A binder that lies across β-strands has to cover nonpolar side chains while accommodating the backbone groups and charges around them, since burying a polar group without a partner is costly. This site, on a RelE/ParE family toxin of a type II toxin-antitoxin system from an unclassified Cenarchaeum, posed that problem to a 63-residue minibinder.

Target sequence: MTSEVKWILVQSRQYEKHRKRYQHDQNVSKTLCERLKSLQDAKDPERLGDIKVGPLNGAYGTRLSKSVRLLFMVDRGAKIIRLLGIGDHKNVYHHD

Starting binder: NKEKKKKIKEIKKRVKKYLKLMKKDDGPTASAIANAQRQFAEAGGVSLREVKRIFREVRAEMQ

Co-folded model of the target and the binder:
């Protein structure tokens, strides 16, 4: 039986640092808020992103702008979405 | 208050999972904890005060 379950978004330290980088970009910030709300309310959060290949195996990305993406992972057992980072697809996990 | 007790039990179970996940790094920042507590209150339909109490109980149990 399906119940309305809100996912808990886990903010990693890396995500917090990345979020500050974009705090002055109105379009990214607005879209981020919309995506976070959609993720919290989603039945299947994985469908809100595209699966990543290569070194980010198992992570999902969703666009915040043409070049900026939010990376996240879904933990269905805990009903938790781990927010991994924000940035350009190729650079989200470089240093930091 | 049977419904409230059930909500609190379920929230406590999820809070345990959250804190276990956060332990793997240097632990959550105060900002991250405040954000999570607000989310648990909204999702569980209980007051922020009750969620903060649950967090204290779980952290004590995990020591």
């Amino acid at each position: 039986m399906t119940s309305e379950v809100k996912w808990i978004l886990v903010q990693s330290r890396q995500y917090e640092k990345h979020r500050k980088r974009y705090q002055h970009d109105q379009n990214v910030s607005k879209t981020l808020c919309e995506r976070l709300k959609s993720l919290q309310d989603a039945k299947d959060p994985e469908r809100l992103g595209d699966i990543k290949v290569g070194p980010l195996n198992g992570a999902y990305g969703t666009r915040l702008s043409k070049s900026v993406r939010l990376l996240f992972m879904v933990d269905r057992g805990a009903k938790i979405i781990r927010l991994l980072g924000i940035g350009d697809h190729k650079n989200v996990y470089h240093h930091d | 208050n049977k419904e409230k007790k059930k909500k609190i039990k379920e929230i406590k179970k999820r809070v345990k999972k959250y804190l276990k996940l956060m332990k793997k790094d240097d632990g959550p920042t105060a900002s991250a904890i405040a954000n999570a507590q607000r989310q648990f209150a909204e999702a569980g339909g209980v007051s922020l005060r009750e969620v903060k109490r649950i967090f204290r109980e779980v952290r004590a149990e995990m020591q």

All complexes were computer predictions, and effects on binding were estimated from their modelled interfaces rather than measured. Each design added substitutions to the baseline, the best binder up to that point.

## Design 1: R14K and K17L

In the binder's first helix, Arg14 lay against target Val5 and hydrogen-bonded to the backbone of Lys6 and Lys79. Binder Lys17 touched target Ala78 and bonded to the Gly77 backbone. Together, R14K and K17L were predicted to weaken binding greatly and were discarded. No reliable complex emerged. Losing arginine's branched hydrogen-bond donor may have mattered, but either substitution could have been responsible.

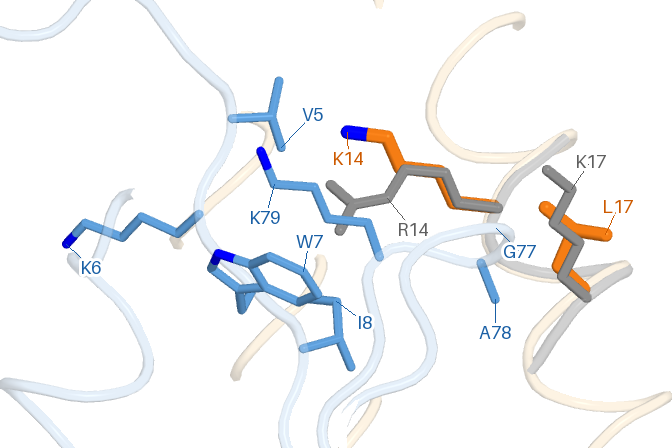
R14K and K17L, with old side chains gray, new ones orange and target residues, including Lys6, Gly77 and Lys79, blue. Here and below, any dashes link polar atoms that lie close in one sampled model; the text goes by what most predictions agree on, which may be fewer bonds.

## Design 2: Q39K

Gln39, in the binder's second helix, rested on target Ile8 and Leu9 and hydrogen-bonded to Gln40 and the Leu9 backbone. Q39K was expected to hurt, so the baseline stood. The binder's placement became uncertain. An amide both donates and accepts hydrogen bonds, whereas lysine only donates and probably matched these partners less well.

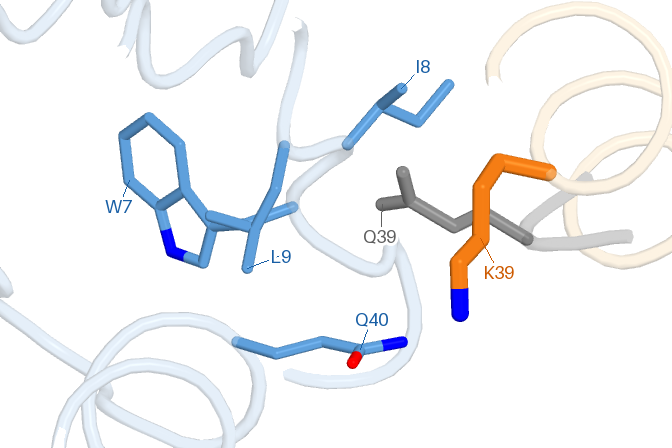
Q39K beside target Ile8, Leu9 and Gln40.

## Design 3: R14Q and E42Q

R14Q replaced the arginine that bonded to the target backbone, and E42Q neutralized a glutamate paired with target Lys6. Predicted binding was essentially unchanged, and neither was kept. Gln14 bonded to the backbone of target Ala78 and Lys79, while Gln42 had no lasting partner. A neutral donor apparently could serve at position 14, at least in this combination.

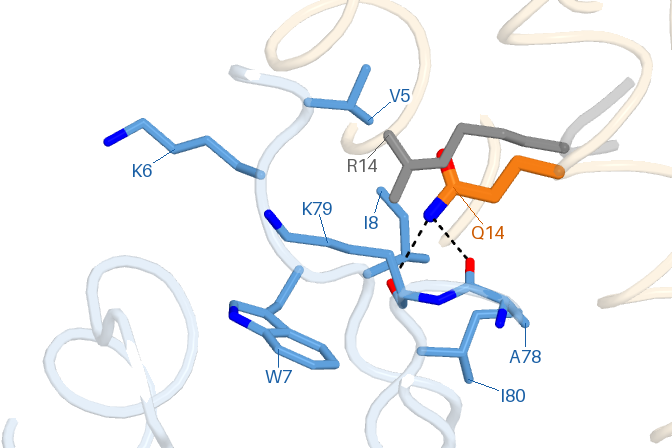
R14Q near target Lys6, Ala78 and Lys79.

## Design 4: A43Y

Binder Ala43, in the second helix, only grazed target Lys6. A43Y was expected neither to help nor to hurt and was left out. The tyrosine lay against target Lys6 and Gln40, hydrogen-bonding to the latter, and binder Leu21 gained contact with target Asp75. Why these additions brought no benefit was unclear.

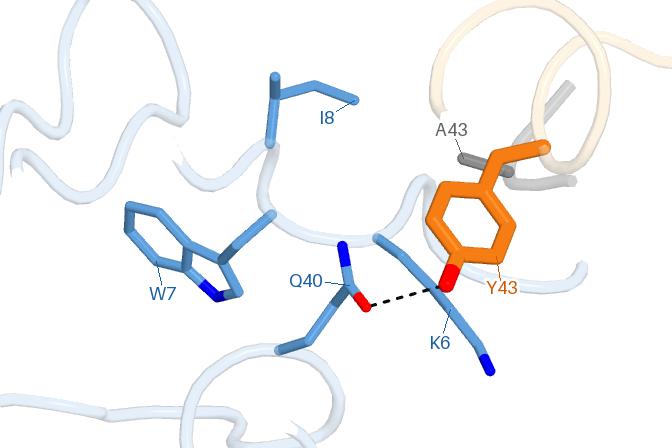
A43Y beside target Lys6 and Gln40.

## Design 5: M22I and Q39M

M22I altered a first-helix residue touching target Val10, while Q39M removed the amide bonded to target Leu9 and Gln40. The pair was predicted to weaken binding sharply and was dropped. No dependable arrangement was found. Methionine's inability to replace those hydrogen bonds was a plausible cause, though Ile22 may have contributed.

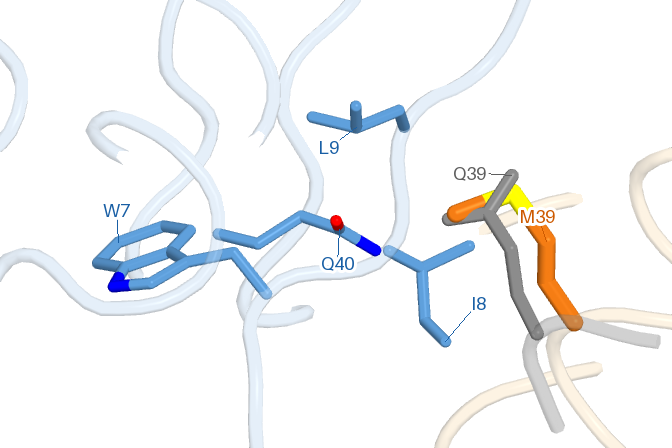
Q39M with target Ile8, Leu9 and Gln40.

## Design 6: Q39N and F40L

Binder Gln39 and Phe40 both leaned on target Ile8. Shortening them through Q39N and F40L was expected to hurt badly, leaving the baseline in place. The new contacts could not be established. Asparagine retains the amide but might not have reached target Leu9 and Gln40, although this design alone could not separate the substitutions.

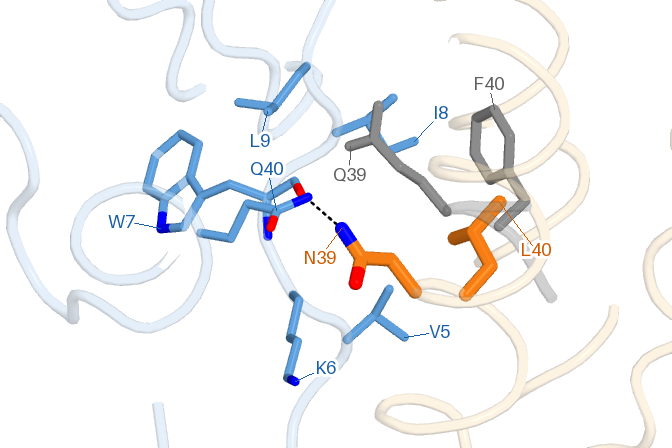
Q39N and F40L near target Ile8, Leu9 and Gln40.

## Design 7: R14N and F40L

Here F40L, over target Ile8, accompanied R14N, which shortened the side chain bonded to the backbone of target Lys6 and Lys79. Binding was predicted to weaken severely, and both were set aside. The model gave no trustworthy placement. Asn14 may have fallen short of the backbone, but the pairing again obscured the cause.

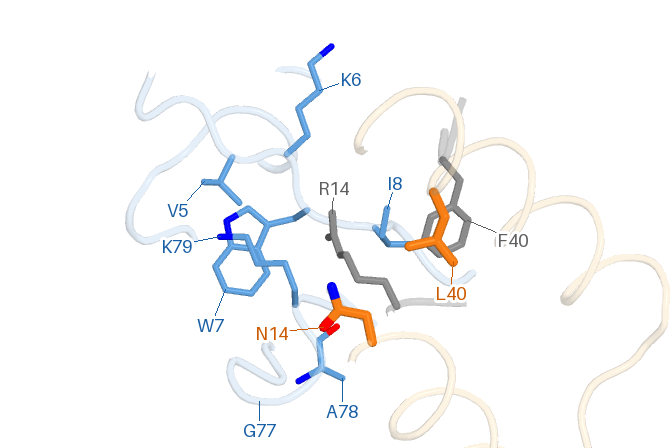
R14N and F40L with target Lys6, Ile8 and Lys79.

## Design 8: F40L

By itself, F40L exchanged the ring on target Ile8 for a smaller aliphatic group. It left predicted binding about level, and Phe40 stayed. Leucine still covered Ile8, while binder Arg14 gained a backbone bond to target Ala78 and binder Lys17 lost its bond to Gly77. This tolerance pointed to Q39N and R14N as the likelier causes of the preceding losses.

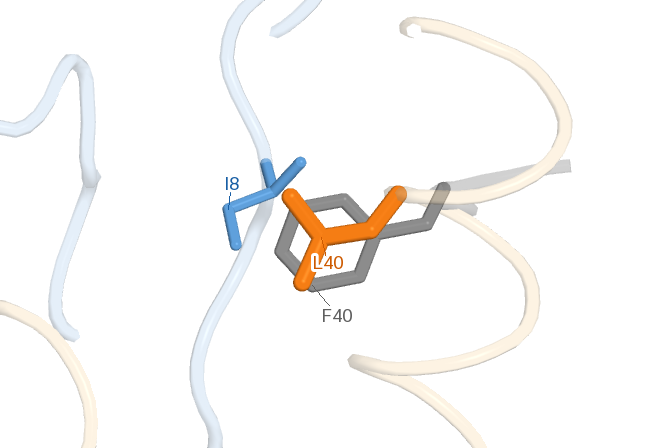
F40L against target Ile8.

## Design 9: T29P

Thr29, in a binder loop, touched the target's helical residues Arg13 and Glu16, hydrogen-bonding to the latter. T29P was expected to hurt and was rejected. The complex was poorly defined. Proline lacks both a hydroxyl and a backbone NH, so it may have lost that bond or distorted the loop.

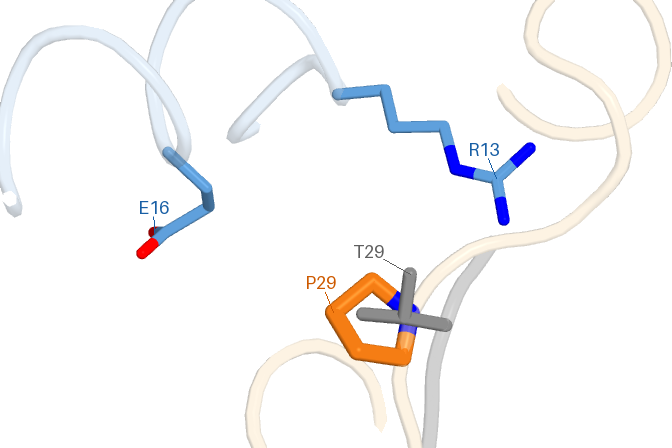
T29P beside target Arg13 and Glu16.

## Design 10: N35L

Asn35, in the binder's second helix, lay against target Gln11 and hydrogen-bonded to it. N35L was predicted to weaken binding, so asparagine remained. Without a reliable complex, the reason could only be inferred: leucine is similar in shape but offers Gln11 no polar partner.

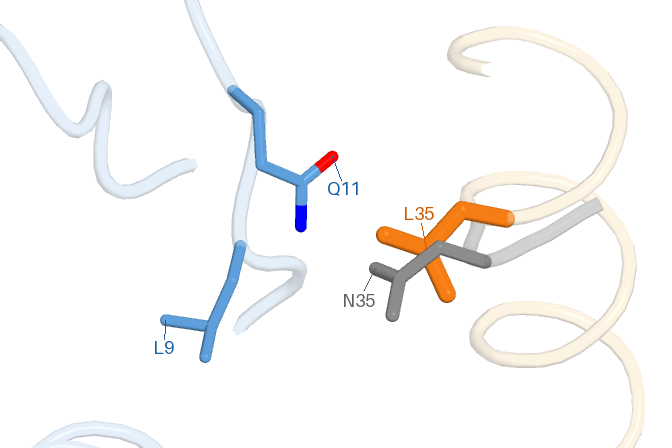
N35L near target Leu9 and Gln11.

## Design 11: R14E

R14E reversed the charge facing the backbone of target Lys6 and Lys79. It was expected to hurt greatly and went no further. The binder could not be placed with confidence. Glutamate has the reach of the tolerated glutamine but cannot donate hydrogen bonds when charged, suggesting that the target's backbone carbonyls needed a donor.

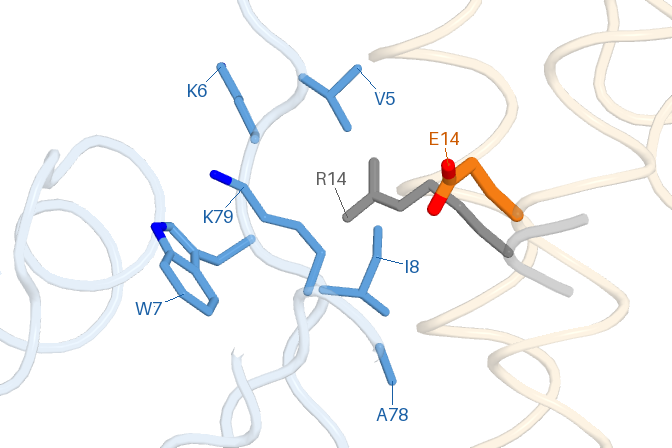
R14E with target Lys6, Ala78 and Lys79.

## Design 12: M22L and D26N

Binder Met22 rested on target Val10, and binder loop residue Asp26 just brushed target Arg13. M22L with D26N made little predicted difference, and the baseline held. Leu22 only skimmed Val10, while Asn26 stayed marginal to Arg13. Close packing at position 22 therefore seemed dispensable.

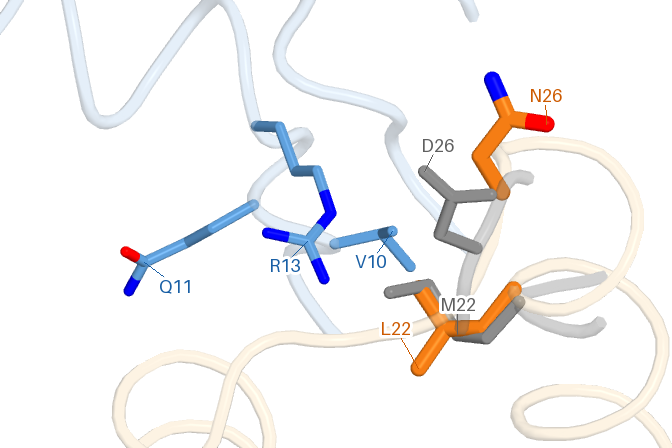
M22L and D26N near target Val10 and Arg13.

## Design 13: E42D

E42D shortened the binder glutamate that formed a salt bridge with target Lys6. It was expected to be neutral and was not adopted. Asp42 made no persistent contact. As in design 3, the bridge appeared to contribute little, perhaps because water solvated the separated charges about as well.

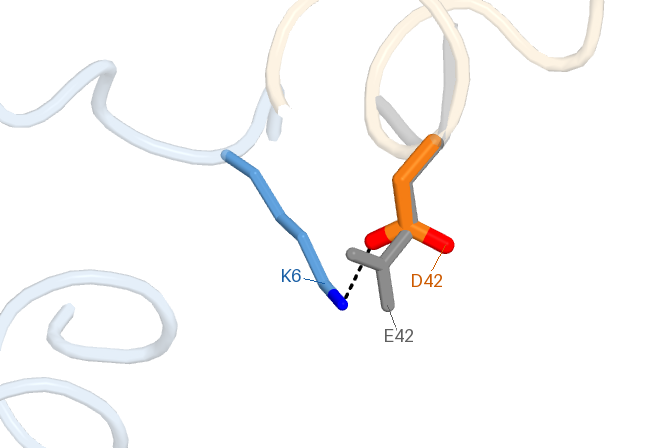
E42D near target Lys6.

## Design 14: K17R

Binder Lys17 met a target loop at Ala78 and the Gly77 backbone. K17R was predicted to strengthen binding and entered the baseline. Arg17 exchanged the Gly77 bond for a salt bridge with target Asp75 and lay along Asp75, Ala78 and Ile80. Binder Arg14 also gained a bond to the Ala78 backbone. Arginine's length and flat charged tip probably let it combine charge pairing with broader packing.

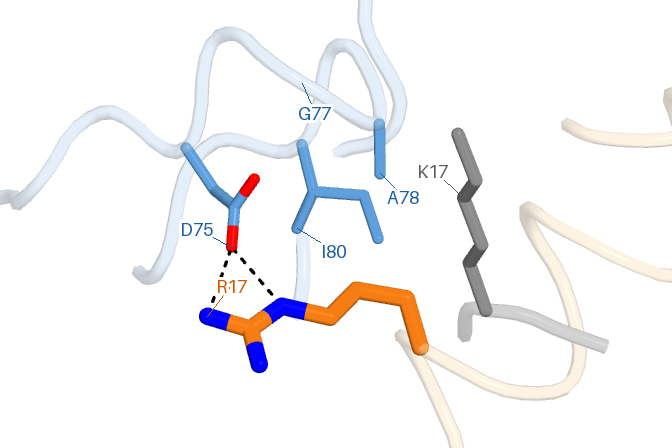
K17R among target Asp75, Gly77, Ala78 and Ile80.

## Design 15: Y18I and L21I

In the new baseline's first helix, Tyr18 touched target Val10, and Leu21 touched target Ile80 and Arg82. Y18I with L21I was expected to help greatly, and both were carried forward. Ile18 reached target Ile8 and Ile80 as well as Val10, while Ile21 kept leucine's partners. Compact, branched side chains plausibly fitted this nonpolar strand surface better, though neither substitution was tested alone.

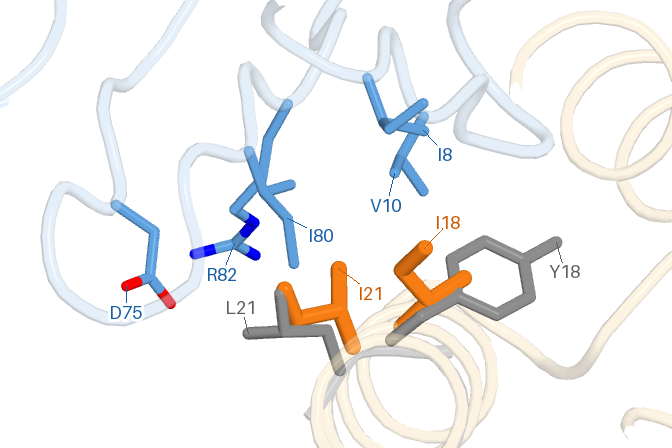
Y18I and L21I with target Ile8, Val10, Ile80 and Arg82.

## Design 16: K4L and K24E

K4L and K24E replaced first-helix lysines that had no stable contact with the target. Predicted binding hardly moved, and neither was retained. The new residues likewise found no partners, which probably explained the indifference.

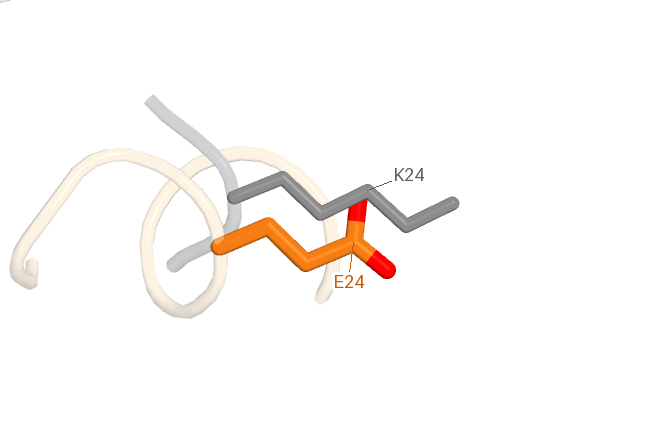
K24E, with no target residue close enough to be drawn.

## Design 17: R17Q and N35D

Binder Arg17 paired with target Asp75 and touched Ala78 and Ile80, while binder Asn35 bonded to target Gln11. Combining R17Q and N35D was predicted to weaken binding, so the baseline was preserved. Gln17 touched only Ala78, whereas Asp35 maintained the Gln11 interactions. The losses at position 17 offered the simpler explanation, although the new charge at 35 may also have cost something.

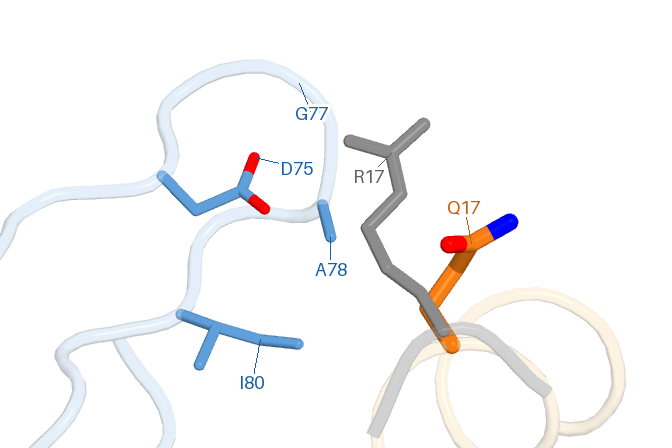
R17Q beside target Asp75, Ala78 and Ile80.

## What the predictions favored

The best binder overall was design 15, carrying K17R, Y18I and L21I. Its interface was modelled with confidence, and it was predicted to bind far better than the starting binder.

Final sequence: NKEKKKKIKEIKKRVKRILKIMKKDDGPTASAIANAQRQFAEAGGVSLREVKRIFREVRAEMQ

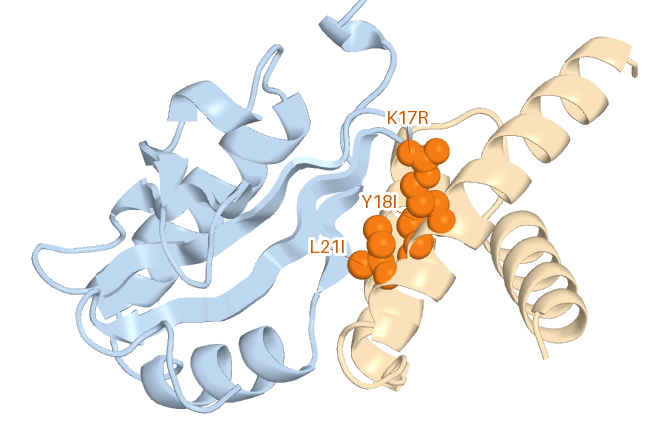
The whole final complex, with the target pale blue, the binder pale orange and side chains that differ from the start as orange spheres.

The predictions favored a nonpolar center over target Ile8, Val10 and Ile80, supplied by binder Ile18 and Ile21, with phenylalanine or leucine at 40 and looser requirements at 22. Beside it, they favored arginine at 17 to pair with target Asp75, and a long hydrogen-bond donor at 14, arginine or possibly glutamine, to reach the target backbone.

Among the other polar contacts, they favored keeping binder Gln39 for target Leu9 and Gln40, Asn35 for target Gln11, and Thr29 for target Glu16. Binder Asp25 and Asp26 also formed salt bridges with target Arg82 and Arg13, respectively, in the final model, though the value of those bridges was untested. Contacts from binder positions 42 and 43 seemed to add little. The choices to avoid were glutamate at 14, proline at 29, leucine at 35 and lysine at 39, and probably also asparagine at 14 and asparagine or methionine at 39.